# Mutating a minibinder against vem-1

A phenylalanine on a helix of the target offers its flat, oily ring to anything that docks nearby. The target is the cytochrome b5 heme-binding domain of protein vem-1 from Caenorhabditis elegans, and our starting design, a 65-residue minibinder, meets that ring with two helices. All structures and binding outcomes here come from computation, not measurement.

Target sequence: MSDMTVEELRKYDGVKNEHILFGLNGTIYDVTRGKGFYGPGKAYGTLAGHDATRALGTMDQNAVSSEWDDHTGISADEQETANEWETQFKFKYLTVGRLV

Starting binder: NTLQKIKMVIMQIAEILEIIDETLNSDDSGSSKSKRKIKILIKMLKKAFKKLKKYIKELIEEINQ

Folding the sequences together gives this model.
């Protein structure tokens, strides 16, 4: 597993690097095989290279954060939504490491 | 906004269906493990449809205000 900062994560956007990674609940997922959703110019390409916890929890693809811990203001229901996404992602995507 | 949430849950459903399709077309399709995975995925799909229904109801309420 490869732990990285949000700044290091930024390059894994399918443009600067062929791999597409994003963070969810502090875990980094490799979503490259999902590039039809998360690739450059795709509907959810805004998540690529970012901590996506707030965006997935609030169901707003534009709610990505420049900082790893910027999801402190989400409700318990929004956190549960993020957890449901994570359960789904664990069936399809490999984990890379932790956000630090 | 509610319409954004509807669009996003539709993509959530699409991704669950891709996982189901991949599982049904895998080398171990029909195994006990694959059947358990499908059951979990169906439960997740049902949750996603409940979420979609909730957001559509919210959208209708917003339009009626």
């Amino acid at each position: 597993m490869s732990d990285m900062t949000v700044e290091e994560l930024r390059k894994y956007d399918g443009v600067k690097n062929e791999h597409i990674l994003f963070g969810l609940n502090g875990t980094i997922y490799d979503v490259t095989r999902g590039k039809g959703f998360y690739g450059p110019g795709k509907a959810y390409g805004t998540l690529a290279g970012h901590d996506a916890t707030r965006a997935l929890g609030t169901m707003d693809q534009n709610a990505v954060s420049s900082e790893w811990d910027d999801h402190t203001g989400i409700s318990a229901d929004e956190q549960e939504t993020a957890n449901e996404w994570e359960t789904q992602f664990k069936f399809k995507y490999l984990t890379v490491g932790r956000l630090v | 906004n509610t319409l954004q949430k509807i669009k996003m849950v539709i993509m959530q459903i699409a991704e669950i269906l891709e996982i189901i399709d991949e599982t049904l077309n895998s080398d171990d399709s029909g195994s006990s493990k694959s059947k358990r995975k499908i059951k979990i995925l169906i439960k997740m799909l049902k949750k996603a449809f409940k979420k979609l229904k909730k957001y559509i109801k919210e959208l209708i309420e917003e339009i009626n205000q």

The phenylalanine is target F91. The binder's first helix runs from target M59, past aromatic Y44, W85 and F37, to positively charged K92 and R33. Its second helix lies along target E84, T87, Q88 and F91.

Each mutant is made from, and compared with, the incumbent: the best design so far. Mutations always refer to the binder.

## Mutant 1: K47->H

The predicted consequence of K47->H is preserved binding. On the second helix, the lysine only grazes target E84, while histidine hydrogen bonds to it. Some first-helix packing is lost, which may offset the new bond. The starting design remains the incumbent.

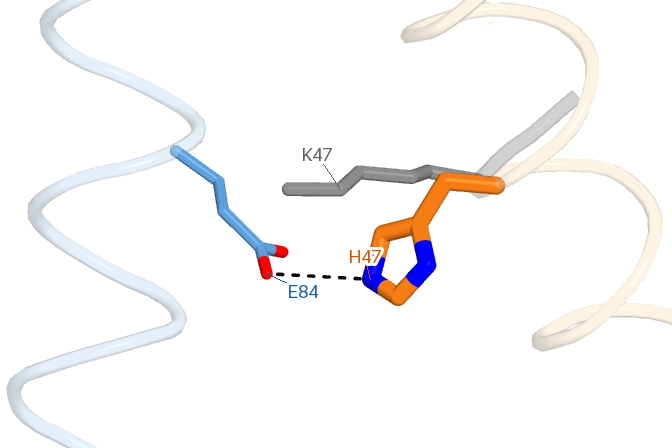
K47->H beside target E84, with the old side chain in gray, the new one in orange and the target in blue. Throughout, dashed lines are the polar contacts of just the one model drawn; some don't hold up in repeat predictions, and the text doesn't count them.

## Mutant 2: V9->M

V9->M yields a binder modelled as equivalent to the incumbent. Methionine reaches from the first helix to rest against target M59, which valine hardly meets. Other contacts come and go, and the mutation is not kept.

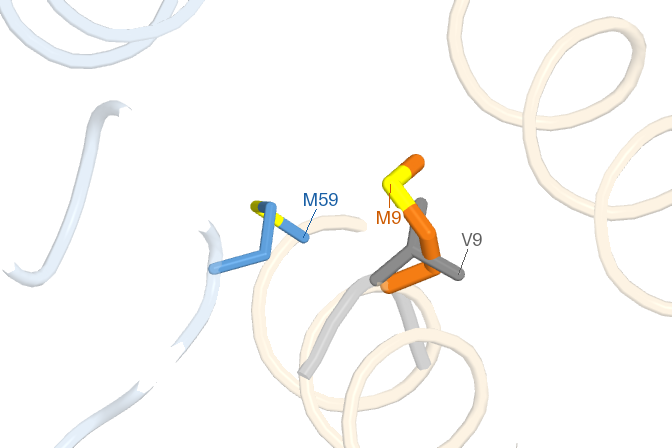
V9->M beside target M59.

## Mutant 3: E15->Q

E15->Q is predicted to be binding-neutral. Midway along the first helix, the glutamate hydrogen bonds to target Y38 and Y93 and forms a salt bridge with K92. Glutamine instead bonds to target Q88 and leans on K92, which may compensate. The glutamate stays.

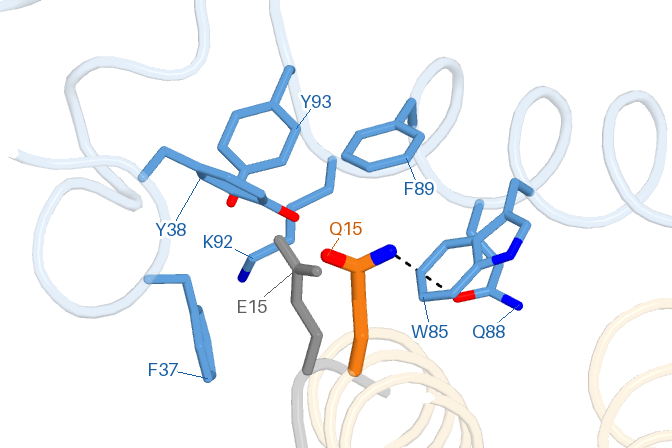
E15->Q among target residues including Y38, Q88, K92 and Y93.

## Mutant 4: A14->D

The computed result of A14->D is unchanged binding. Aspartate reaches target F37, which the small first-helix alanine only brushes. A carboxylate is a poor partner for an oily ring, perhaps why the contact earns nothing. The incumbent stands.

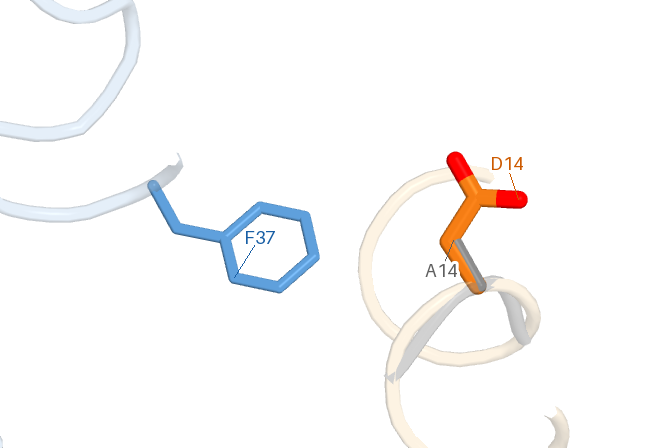
A14->D beside target F37.

## Mutant 5: E18->Y

E18->Y yields a looser binder in the prediction. This first-helix glutamate lies against target F37 and pairs with target K92. Tyrosine keeps the ring contact but cannot form the salt bridge, and binder E15 loses its own bridge to that lysine. Lost charge pairing is the likely cost, and the mutation is dropped.

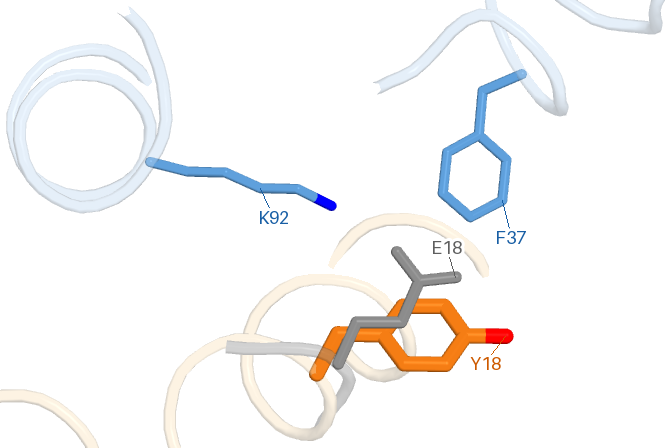
E18->Y with target F37 and K92.

## Mutant 6: Q4->G/E15->Q/L17->I/R36->E

Q4->G/E15->Q/L17->I/R36->E is computed to be neutral for binding. Glycine gives up a hydrogen bond to target Q61. Binder Q15 keeps the bond to target Y38 but loses the links to Y93 and K92, while binder E22 picks up that lysine. Positions 17 and 36 make no lasting target contact before or after. The individual effects cannot be separated, and the set is left behind.

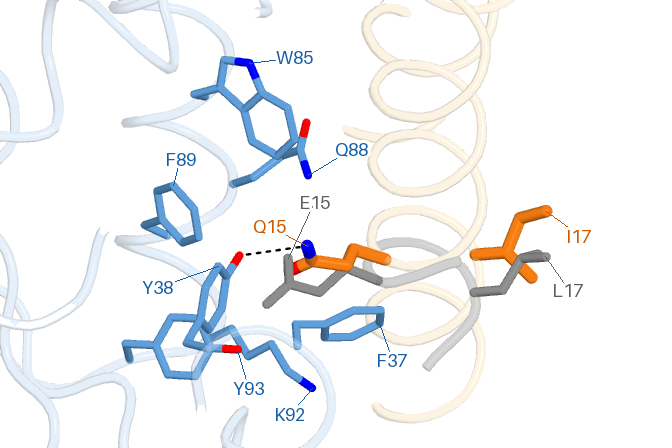
E15->Q/L17->I, with target residues including F37, Y38, K92 and Y93.

## Mutant 7: K7->G

The predicted consequence of K7->G is slightly strengthened binding. This first-helix position keeps its backbone hydrogen bond to target Y44, and neighboring binder M8 gains one. Removing the long side chain may let the helix settle against the tyrosine. This mutant becomes the incumbent.

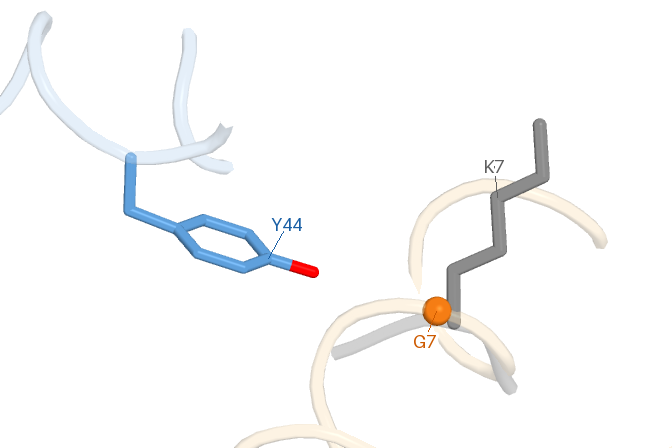
K7->G beside target Y44.

## Mutant 8: M11->Y

M11->Y, applied to the new incumbent, yields a binder expected to match it. The first-helix methionine nestles among target F37, Y38, Y44 and W85. Tyrosine keeps these partners and adds a hydrogen bond to Y38, but binder M8 loses its new backbone bond. The aromatic cluster seems to accept either large side chain, and methionine stays.

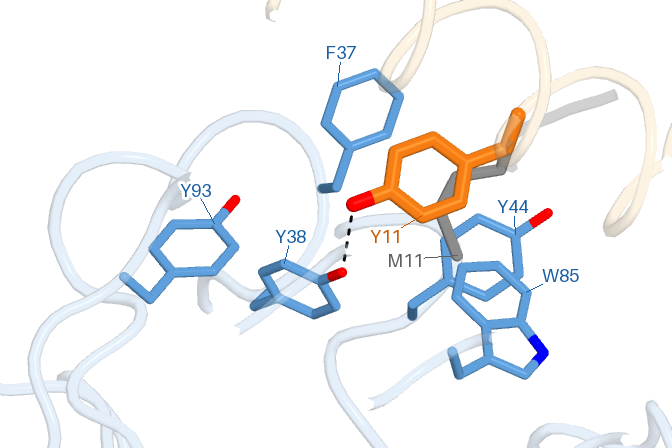
M11->Y among target F37, Y38, Y44, W85 and Y93.

## Mutant 9: M8->I

M8->I is binding-neutral in the model. Methionine fits against target Y44, L56, M59, D60 and W85. The shorter, branched isoleucine misses L56 but holds the rest, along with the backbone bond, which is apparently enough. The incumbent is unchanged.

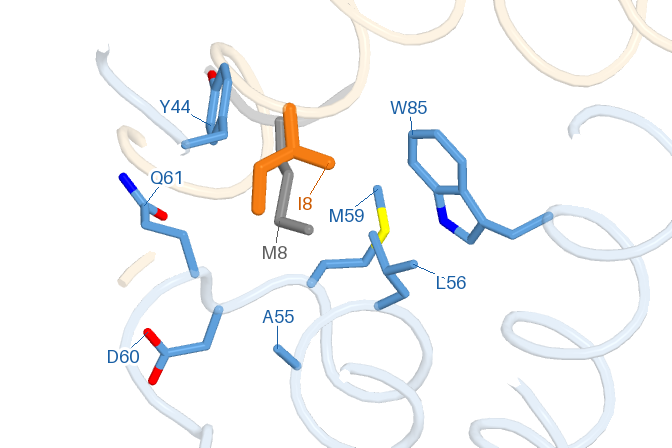
M8->I among target residues including Y44, L56, M59 and W85.

## Mutant 10: I16->T

The computed effect of I16->T is weakened binding. Isoleucine on the first helix presses against target Q88, whereas the smaller, more polar threonine scarcely reaches it. Binder Q12 also loses a hydrogen bond to Q88, suggesting that isoleucine helps hold that residue in place. Isoleucine stays.

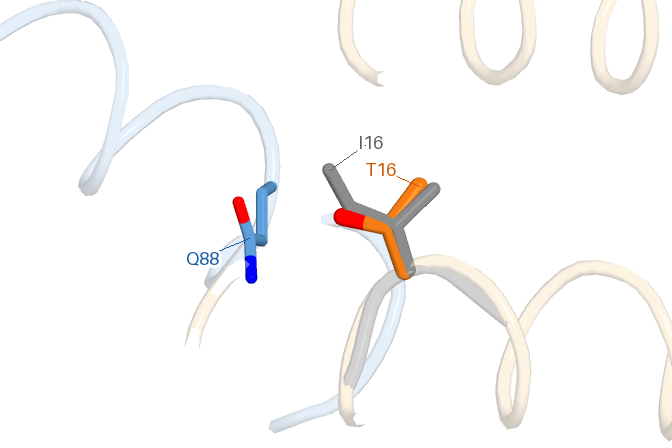
I16->T beside target Q88.

## Mutant 11: E18->Y

E18->Y, now applied to the binder carrying G7, again yields looser predicted binding. Tyrosine lies against target K92 in place of the salt bridge, and no other contacts change. That points more directly to the value of the negative charge, so glutamate is retained.

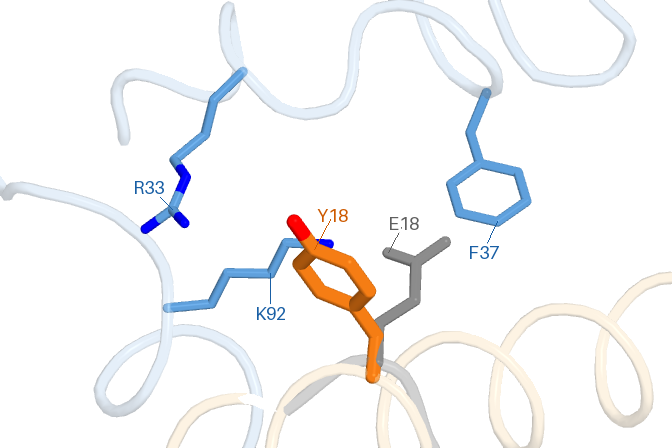
E18->Y with target R33, F37 and K92.

## Mutant 12: Q4->S

Q4->S is neither a gain nor a loss for predicted binding. Near the start of the first helix, the incumbent's glutamine only skims the target loop from M59 to N62. Serine's contact is also faint, so there was probably little to lose. It is not adopted.

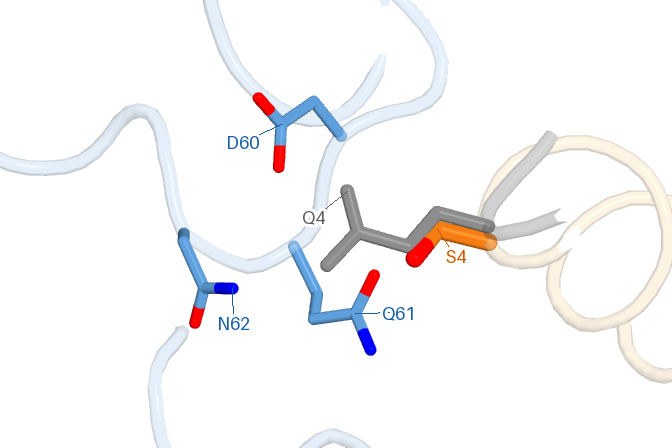
Q4->S with target D60, Q61 and N62.

## Mutant 13: M8->K/M11->V/L41->W/Y55->N

The predicted consequence of M8->K/M11->V/L41->W/Y55->N is greatly weakened binding. The mutant cannot be placed reliably on the target, so only the old contacts offer clues.

Lysine brings a charge to the largely hydrophobic patch around target L56 and W85, and valine offers the aromatic cluster less bulk. Tryptophan may crowd target F91, where leucine sat, while binder Y55 had only a glancing contact with target M59. No single mutation can be blamed, and all are discarded.

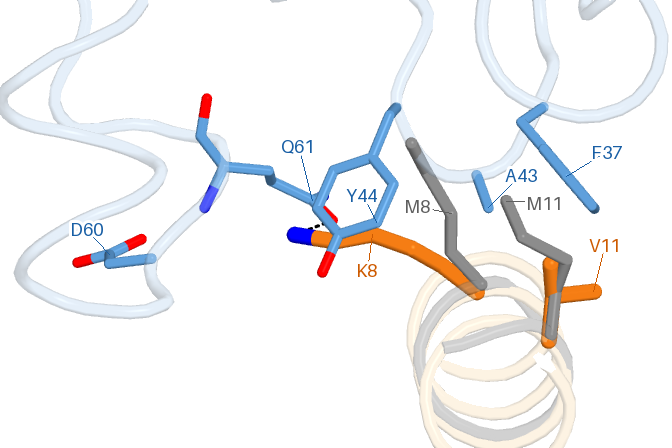
M8->K/M11->V, with the old binder laid onto the new pose and target F37, A43, Y44, D60 and Q61 drawn.

## Mutant 14: A14->T

A14->T yields a binder predicted to be tighter. Threonine rests against target F37, almost out of alanine's reach. Aspartate also reached the ring in the starting design without benefit, so the gain may depend on threonine being uncharged and offering a methyl group. The new incumbent carries G7 and T14.

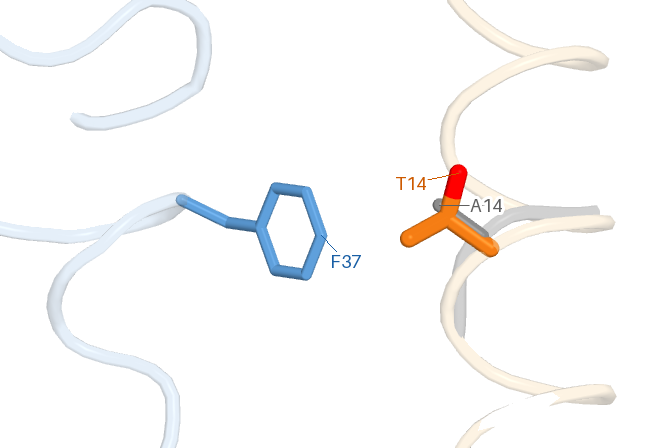
A14->T beside target F37.

## Mutant 15: E22->S

E22->S is computed to be binding-neutral. Late in the first helix, glutamate forms a salt bridge with target R33, while serine finds no steady partner. The bridge may be worth little because water competes for charges at an interface's edge. The incumbent holds.

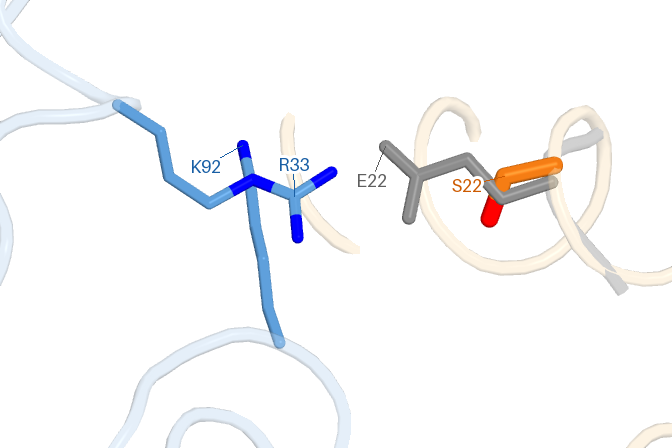
E22->S with target R33 and K92.

## Mutant 16: K51->R

The modelled result of K51->R is preserved binding. Both side chains are positive, and both bridge from the second helix to target E84. Binder M44 gains contact with target F91 to no evident benefit, and the incumbent is unchanged.

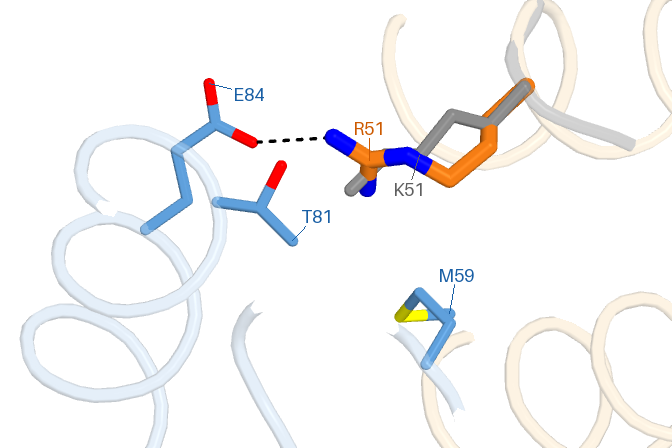
K51->R with target M59, T81 and E84.

## Mutant 17: E22->D

E22->D yields a binder with about the incumbent's predicted affinity. The shorter acid still pairs with target R33. Since serine also serves here, the position appears permissive. The mutation is not carried forward.

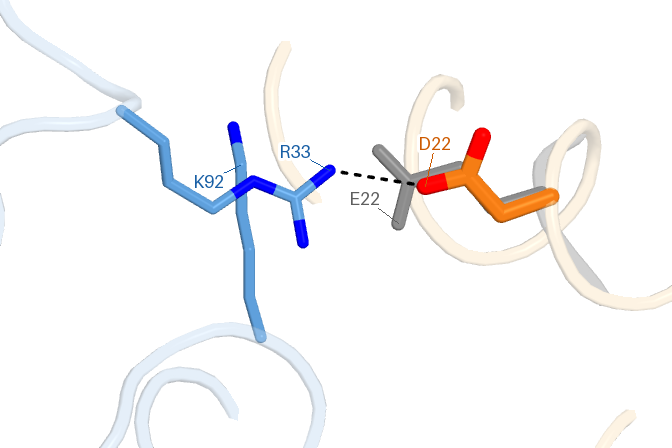
E22->D with target R33 and K92.

## Mutant 18: M44->Y

M44->Y is probably a loss for predicted binding. The second-helix methionine lies across target T87 and Q88. Tyrosine trades Q88 for target E84, and binder E15 loses its salt bridge with target K92. A rigid ring may fit this surface less well, and it is not kept.

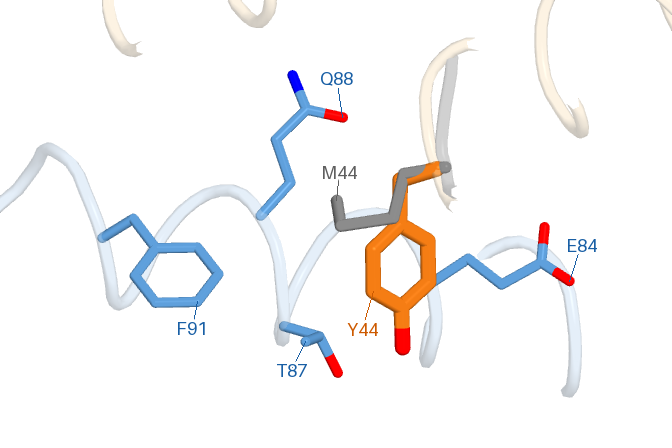
M44->Y with target E84, T87, Q88 and F91.

## Mutant 19: T14->I/M44->L/K51->R/E58->M

The predicted consequence of T14->I/M44->L/K51->R/E58->M is strengthened binding. Leucine reaches target E84 while keeping both T87 and Q88. Arginine retains the salt bridge to target E84 and adds packing against target M59. Elsewhere, binder K5 gains a hydrogen bond to the backbone of target T58.

Isoleucine, however, only grazes target F37, and binder position 58 has no steady contact in either form. Broader second-helix packing could explain the gain, but K51->R alone was neutral and no single mutation can claim the credit. The whole set is kept.

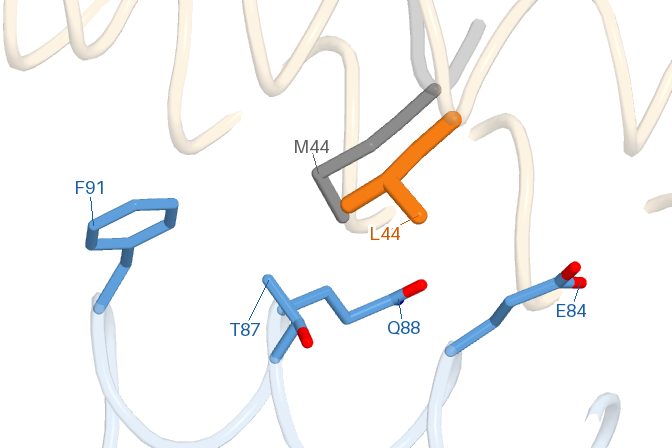
M44->L with target E84, T87, Q88 and F91.

## The final design

Mutant 19 is the best design overall, with far better predicted binding than the start. It carries K7->G/A14->I/M44->L/K51->R/E58->M.

Final binder: NTLQKIGMVIMQIIEILEIIDETLNSDDSGSSKSKRKIKILIKLLKKAFKRLKKYIKMLIEEINQ

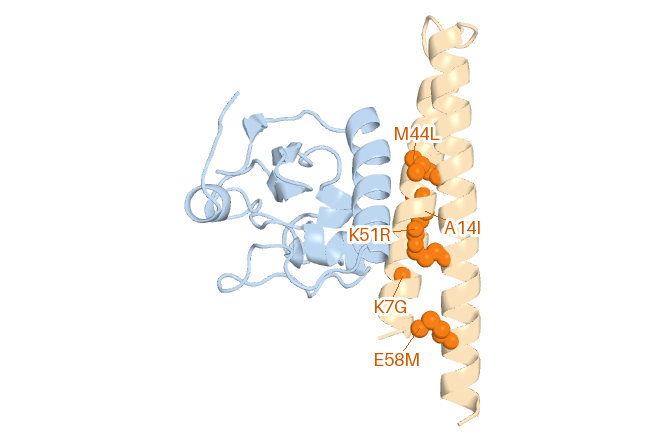
The final complex, with the target in pale blue, the binder in pale orange and side chains that differ from the start as orange spheres.

## What this target wants from a binder

The predictions favor a first helix with large, uncharged side chains facing the target's patch of F37, Y38, Y44, M59 and W85. Methionine or isoleucine suits binder position 8, and methionine or tyrosine suits 11. Glycine is slightly preferred to lysine at 7, beside target Y44. At 14, threonine improves on alanine, and isoleucine is compatible with the best design.

Around target Q88 and F91, the favored design uses aliphatic side chains: binder I16, I19, I40, L41 and L44. Among the charges, the clearest preference is for glutamate at binder position 18, facing target K92. Lysine or arginine at 51 pairs with target E84, while binder positions 4, 15 and 22 tolerate the substitutions tried.

The predictions argue against trading the acid at binder position 18 for tyrosine, shrinking 16 to threonine and, probably, placing tyrosine at 44. They most strongly disfavor the combination of lysine at 8, valine at 11, tryptophan at 41 and asparagine at 55, which alters several hydrophobic contacts at once.